# Mutating a nanobody against a histidine phosphatase family protein

The target is a histidine phosphatase family protein from Rhodobacterales, possibly a single domain of it.

Target sequence: MEKKQAQDLIARLSYIRPDGAYSSPYLRALDTIRPFCDSAGLDIQTDPDLAERQLKPFDLWLPFDELIHHLRLSFENWDYKMEGGEPLNDTQRRALRGLRKIAQSNFERPIVAAHGNLIATVLGAIDPDFGFEQWRAMKNPHLYALSYQQDQLRGFEDIG

Starting nanobody: QVQLQESGGGLVQAGGSLRLSCTASGRTSSIKEMGWFRQAPGKEREFVATVLLSNGNTDYADSVKGRFTISRDNAKNTVYLQMNSLKPEDTAVYYCAATHSVFLTRAKDADYWGQGTQVTVSS

Predicted complex (target, then binder):
Amino acid sequence: MEKKQAQDLIARLSYIRPDGAYSSPYLRALDTIRPFCDSAGLDIQTDPDLAERQLKPFDLWLPFDELIHHLRLSFENWDYKMEGGEPLNDTQRRALRGLRKIAQSNFERPIVAAHGNLIATVLGAIDPDFGFEQWRAMKNPHLYALSYQQDQLRGFEDIG
Amino acid sequence: QVQLQESGGGLVQAGGSLRLSCTASGRTSSIKEMGWFRQAPGKEREFVATVLLSNGNTDYADSVKGRFTISRDNAKNTVYLQMNSLKPEDTAVYYCAATHSVFLTRAKDADYWGQGTQVTVSS
Repeated sequence: MEKKQAQDLIARLSYIRPDGAYSSPYLRALDTIRPFCDSAGLDIQTDPDLAERQLKPFDLWLPFDELIHHLRLSFENWDYKMEGGEPLNDTQRRALRGLRKIAQSNFERPIVAAHGNLIATVLGAIDPDFGFEQWRAMKNPHLYALSYQQDQLRGFEDIG
Repeated sequence: QVQLQESGGGLVQAGGSLRLSCTASGRTSSIKEMGWFRQAPGKEREFVATVLLSNGNTDYADSVKGRFTISRDNAKNTVYLQMNSLKPEDTAVYYCAATHSVFLTRAKDADYWGQGTQVTVSS
């Protein structure tokens, strides 16, 4: 299953023909696009602005049901945070900053590997109806195409 | 197609407060972010504050953080700039801005501008 999903991703990215690659610094994001980037000869640039939203302190363990509860609260109020965590609004601001840096590059079709909450904050800035249920329904991996006019984000398309 | 109307400018002594308002009219349903810029004589128009209309996310220029607060009233298509602890260097024409995009932090990000309202802070 994972092998087939990785090969499907490589085929889809090869069809798009990206000319640059960016990622969250976390290994799980890097590893999502690394097989394609290695085969296409693309160097992956990392940016901490693309790191996942920190819901809770790294060393705090919570049962899955409690994590989901706090995620629902986050999408009900984007300033909500657990102590030691980051609200979705802060994640959104840094994500848009990171994406603007990428839009200012010389690449025509860069790919960006990131994370579910971070992606949801970007899409939610464009579409106010993109919230908890849309985040929860994301595939792993899930592709979105962002539409830029120069360095201004104008829209998105769900590619699947 | 979108008009922005500022109000609330004036003369105030240093340390004082003013509240600016900007009301959007026309085809406002596609506006995603509104904010404030200012221009002092001989200087370029500079970013002051912005608010994303969908969720209320805000950002501020470093020079005004802690002193200015932007807020919105979506039912009235209005944004406000509460300016406290005013300094003579805050003297400028203040412009309301709006965009169909997101991340309104530079003048070139704005699709629409108001006519401006003068704020003068005397020492």

The site is largely helical, with a hydrophobic patch (L96, A125, I126), polar residues (N89, Q92) and a run of arginines (R93, R97, R100). A strand contributes Q152, L153 and R154, and loops add W78, P128 and D151.

The nanobody starts with CDR2 against target N89, Q92, R93 and A125, while CDR3 reaches from L96 and R100 to the strand. All structures and effects on binding described here come from computation, not from experiment.

## D59→E

Lengthening this CDR2 acid leaves predicted affinity essentially unchanged. D59 already rests against target R93, and glutamate adds a salt bridge to it. The cost of desolvating the charges may cancel the gain, and the starting design remains the running best.

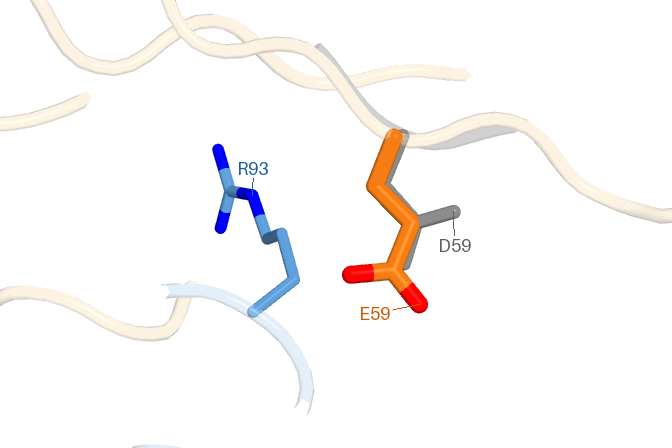
D59→E beside target R93, with the old side chain in gray, the new one in orange and the target in blue. Here and below, any dashes link polar atoms that lie close in one sampled model; the description keeps to bonds found in a majority of the models.

## L52→I/R106→K

This pair comes out behind in the prediction. In CDR2, I52 keeps leucine's contact with target A125 and also reaches R93. In CDR3, R106 lies against target R100 and forms a salt bridge with D151, whereas lysine finds no lasting partner. Binder F103 and T105 also lose hydrogen bonds to target R100, so the lysine looks the likelier culprit, though it is not tested alone.

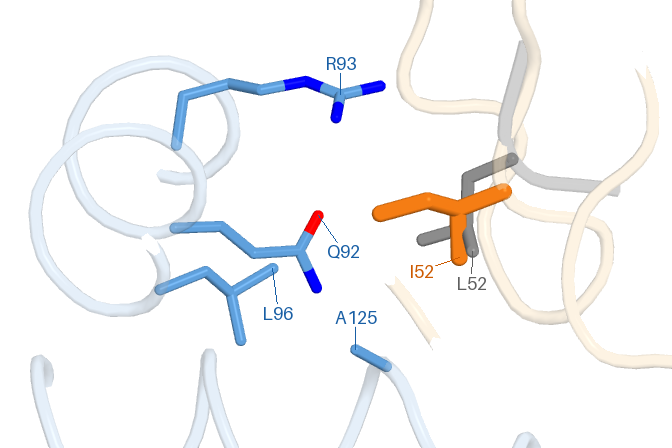
L52→I with target Q92, R93, L96 and A125.

## S54→V/R106→D

Together, these mutations give a much poorer predicted binder. Valine replaces a small CDR2 hydroxyl next to target P128, and aspartate reverses the charge that pairs with target D151. Either could hurt, but the variant cannot be placed reliably, so its contacts are unknown.

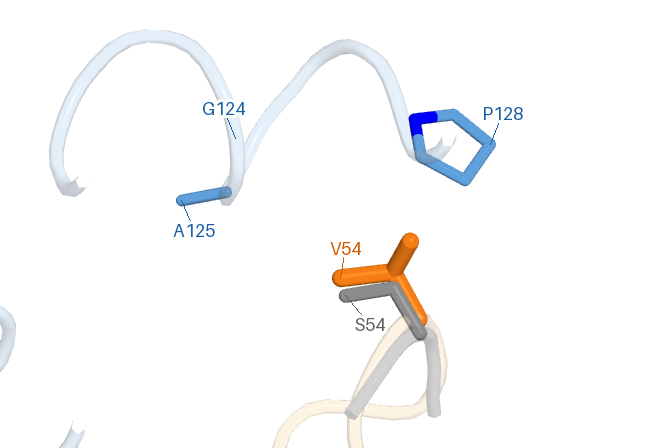
S54→V with target G124, A125 and P128.

## F103→A/D109→E

Predicted affinity is far lower with these CDR3 mutations. Beforehand, the F103 ring lies across target L96, R97 and R100, and D109 forms a salt bridge with that same R100. No dependable binding mode emerges afterwards. Losing the ring is a plausible cause, although the longer acid may contribute.

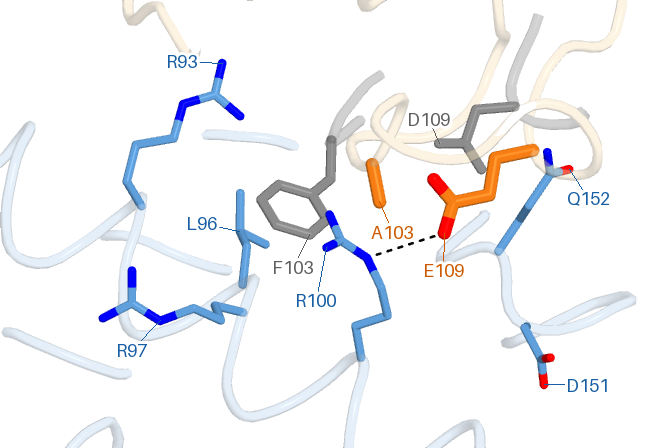
F103→A and D109→E with target R93, L96, R97, R100, D151 and Q152.

## N57→L/S101→D

Here the modelled interaction gets much weaker. N57 in CDR2 hydrogen-bonds to target Q92, R93 and the N89 backbone, which a leucine side chain cannot do. S101 in CDR3 bonds to the backbone of target L153, where aspartate would introduce a charge. The variant's placement is too uncertain to show which matters.

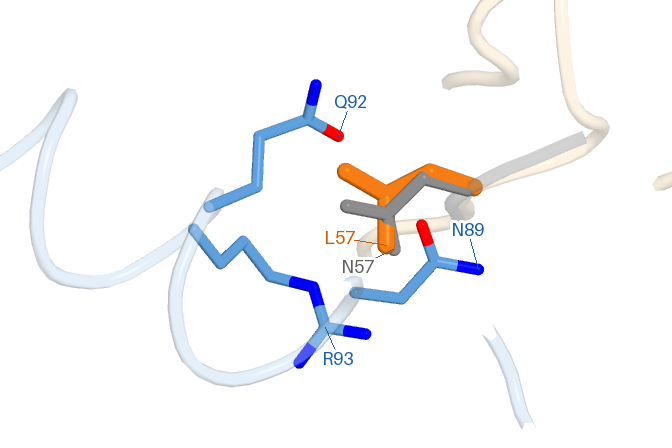
N57→L, with the variant laid onto the earlier design's pose, beside target N89, Q92 and R93.

## K32→L/F103→Y

This combination comes out ahead in the prediction and becomes the running best. K32 in CDR1 only grazes target A125 and I126, whereas leucine settles against I126. Y103 retains phenylalanine's contacts with target L96, R97 and R100, and binder S54 gains a hydrogen bond to the target A125 backbone. Replacing a charge with a hydrocarbon beside a hydrophobic patch makes chemical sense, but the credit belongs to the pair.

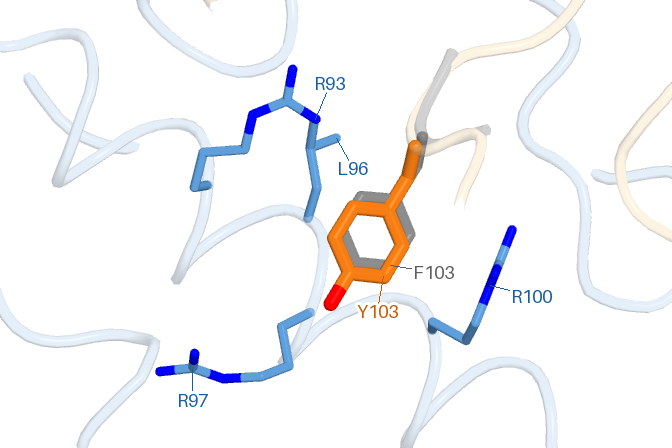
F103→Y with target R93, L96, R97 and R100.

## E33→W

Tryptophan at this CDR1 position is predicted to destabilize the complex severely. E33 has no persistent target contact, and the indole does reach target L96. However, binder S101, Y103 and K108 lose their hydrogen bonds to target L153, R100 and Q152, respectively, suggesting that the bulky ring displaces CDR3.

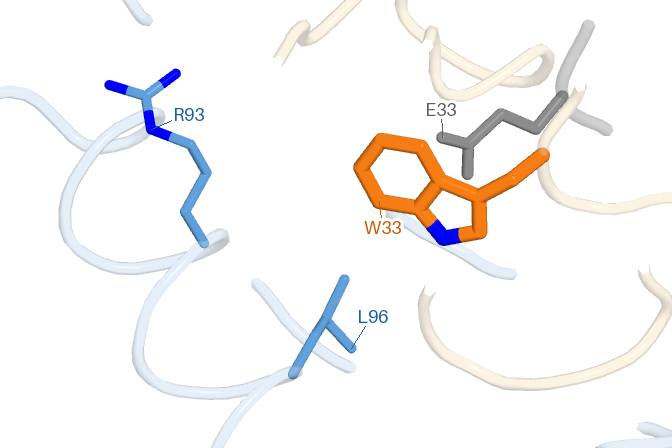
E33→W with target R93 and L96.

## N57→H

The histidine variant is a poorer predicted binder. It still touches target N89 and R93 and hydrogen-bonds to N89, but asparagine's bond to Q92 is gone. Binder N55 also loses its bond to target Q92, and S54 its bond to target A125. The ring seems to unsettle the CDR2 network more than a new salt bridge from binder D59 to target R93 can repay.

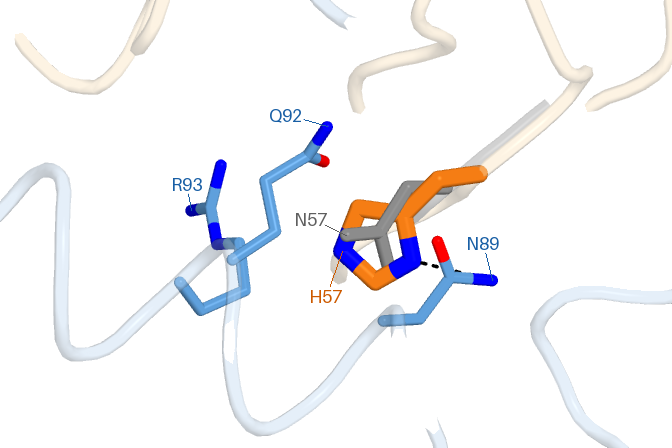
N57→H with target N89, Q92 and R93.

## S101→A

With alanine here, predicted affinity is higher, and the mutation joins K32→L/F103→Y in the running best. Serine's hydrogen bond to the target L153 backbone disappears, but neighbouring binder V102 now bonds to L153, backbone to backbone. A101 itself fits against target Q152 and R154. Removing the hydroxyl may let CDR3 pair directly with the strand, outweighing the loss of contacts such as that of V102 with target L96.

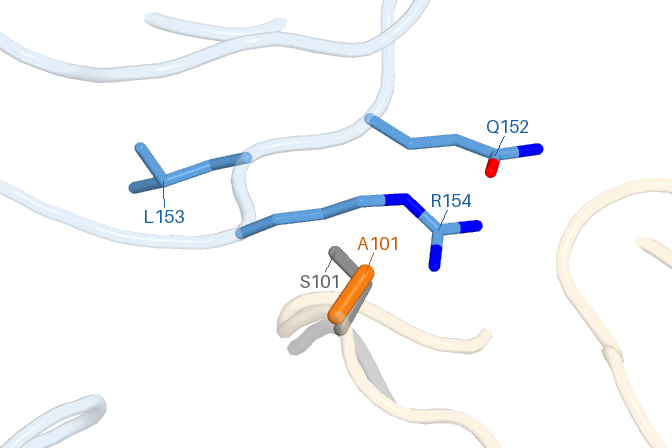
S101→A with target Q152, L153 and R154.

## N55→P

Proline in this part of CDR2 falls far behind in the prediction. It preserves the contact with target W78 but cannot make asparagine's hydrogen bonds to N89 and Q92. Binder S54 also loses its bonds to the target backbone at G124 and A125, perhaps because proline constrains the turn.

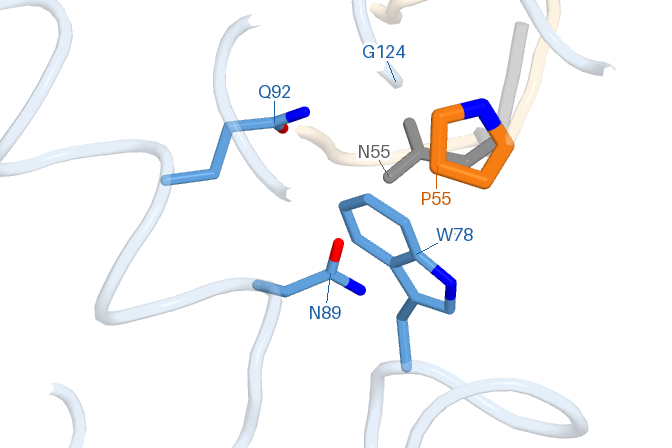
N55→P with target W78, N89, Q92 and G124.

## D59→Y

Tyrosine makes no appreciable difference to predicted affinity and is not kept. Like aspartate, it leans on target R93. That arginine gains contact with binder Y103 while losing it with N57, which looks like an even trade.

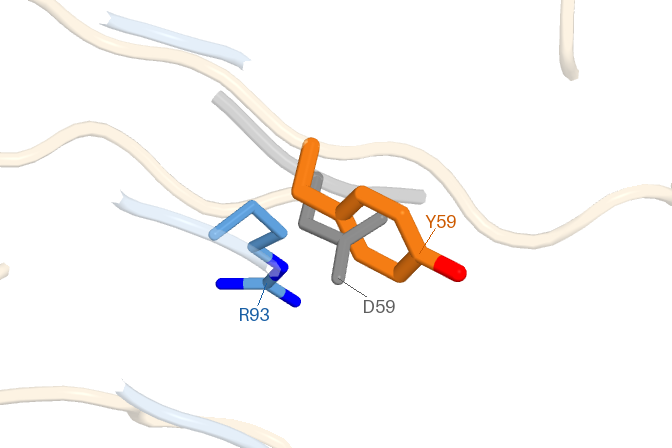
D59→Y with target R93.

## N55→F/R106→E

The modelled interaction becomes far weaker with this pair. F55 spreads over target W78, G124 and P128 but gives up the hydrogen bonds to N89 and Q92. E106 loses the salt bridge to target D151 and scarcely reaches R100, despite their opposite charges. Extra nonpolar contact apparently cannot replace these polar links, though the two effects cannot be separated.

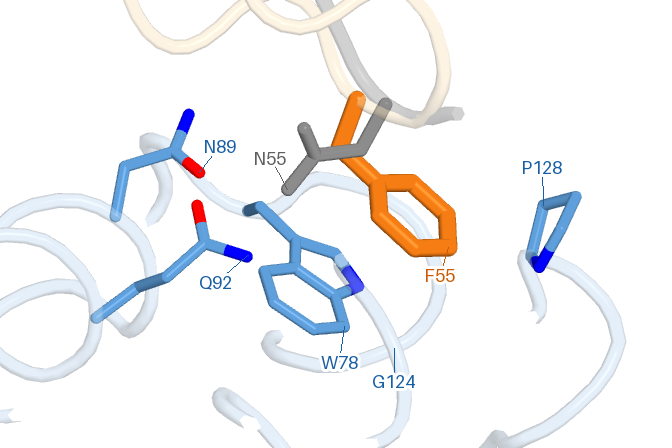
N55→F with target W78, N89, Q92, G124 and P128.

## L32→I/L52→P

These mutations lower predicted affinity. I32 touches target I126 as leucine does, but P52 loses the contact with target A125, and binder N55 trades side-chain bonds to target N89 and Q92 for other contacts. That points tentatively to proline reshaping CDR2.

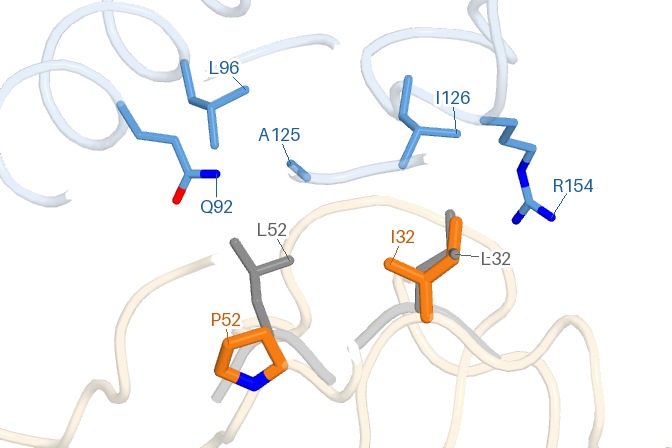
L32→I and L52→P with target Q92, L96, A125, I126 and R154.

## L32→N/Y103→A

This pair is predicted to destabilize the complex greatly. Polar N32 only brushes target I126. A103 keeps the backbone hydrogen bond to target R100 and adds one to Q152, but the ring's packing against L96, R97 and R100 is lost. Reduced hydrophobic contact at either or both positions is the likely explanation.

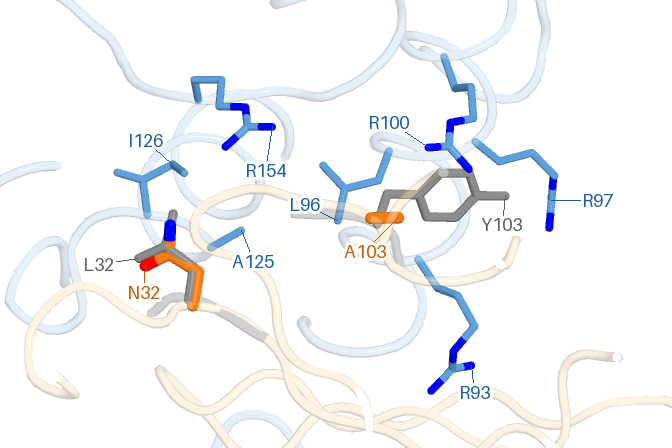
L32→N and Y103→A with target residues including L96, R97, R100 and I126.

## T58→S

Serine comes out about level in the prediction, so threonine stays. The backbone of T58 in CDR2 hydrogen-bonds to target R93, while S58 hardly meets it, suggesting that this bond contributes little.

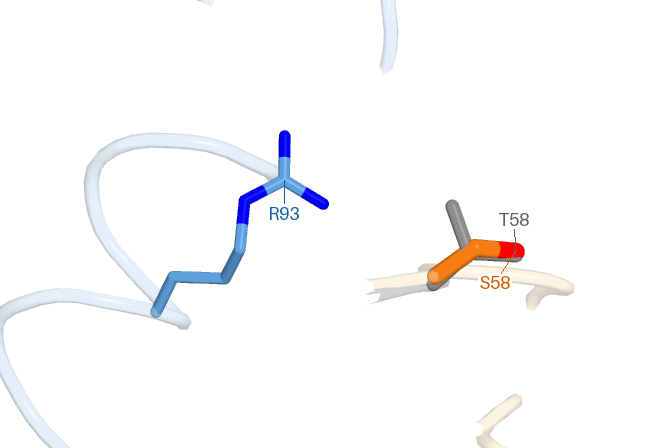
T58→S with target R93.

## The final design and what the target favors

The overall best carries K32→L/S101→A/F103→Y. Its predicted affinity is far higher than that of the starting nanobody, and its interface is modelled with confidence.

Final sequence: QVQLQESGGGLVQAGGSLRLSCTASGRTSSILEMGWFRQAPGKEREFVATVLLSNGNTDYADSVKGRFTISRDNAKNTVYLQMNSLKPEDTAVYYCAATHAVYLTRAKDADYWGQGTQVTVSS

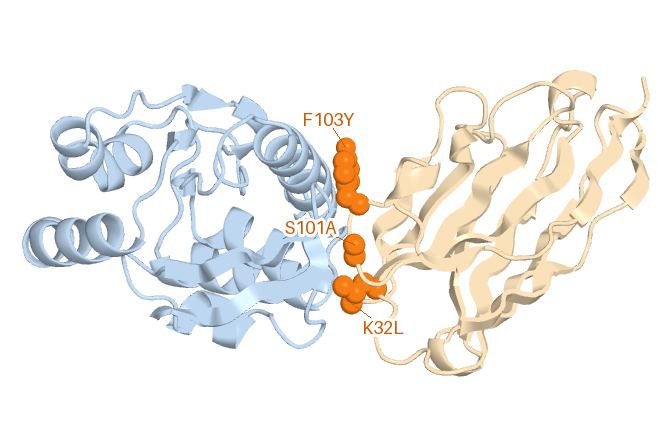
The final complex, with the target in pale blue, the nanobody in pale orange and the mutated side chains as orange spheres.

The predictions favor a binder that covers the hydrophobic patch, with leucine at 32 against target I126, leucine at 52 against target A125, and an aromatic ring at 103 across target L96, R97 and R100. These preferences are inferred from paired mutations. Single mutations support alanine over serine at 101, beside the target strand, and asparagines at 55 and 57, whose amides bond to target N89 and Q92.

The favored design also keeps salt bridges from binder R106, D109 and D111 to target D151, R100 and R154, respectively, although none is tested in isolation. Binder positions 58 and 59 tolerate the substitutions tried, without predicted gain. The predictions argue against tryptophan at 33, proline in CDR2, alanine at 103, and extra bulk bought at the expense of existing hydrogen bonds.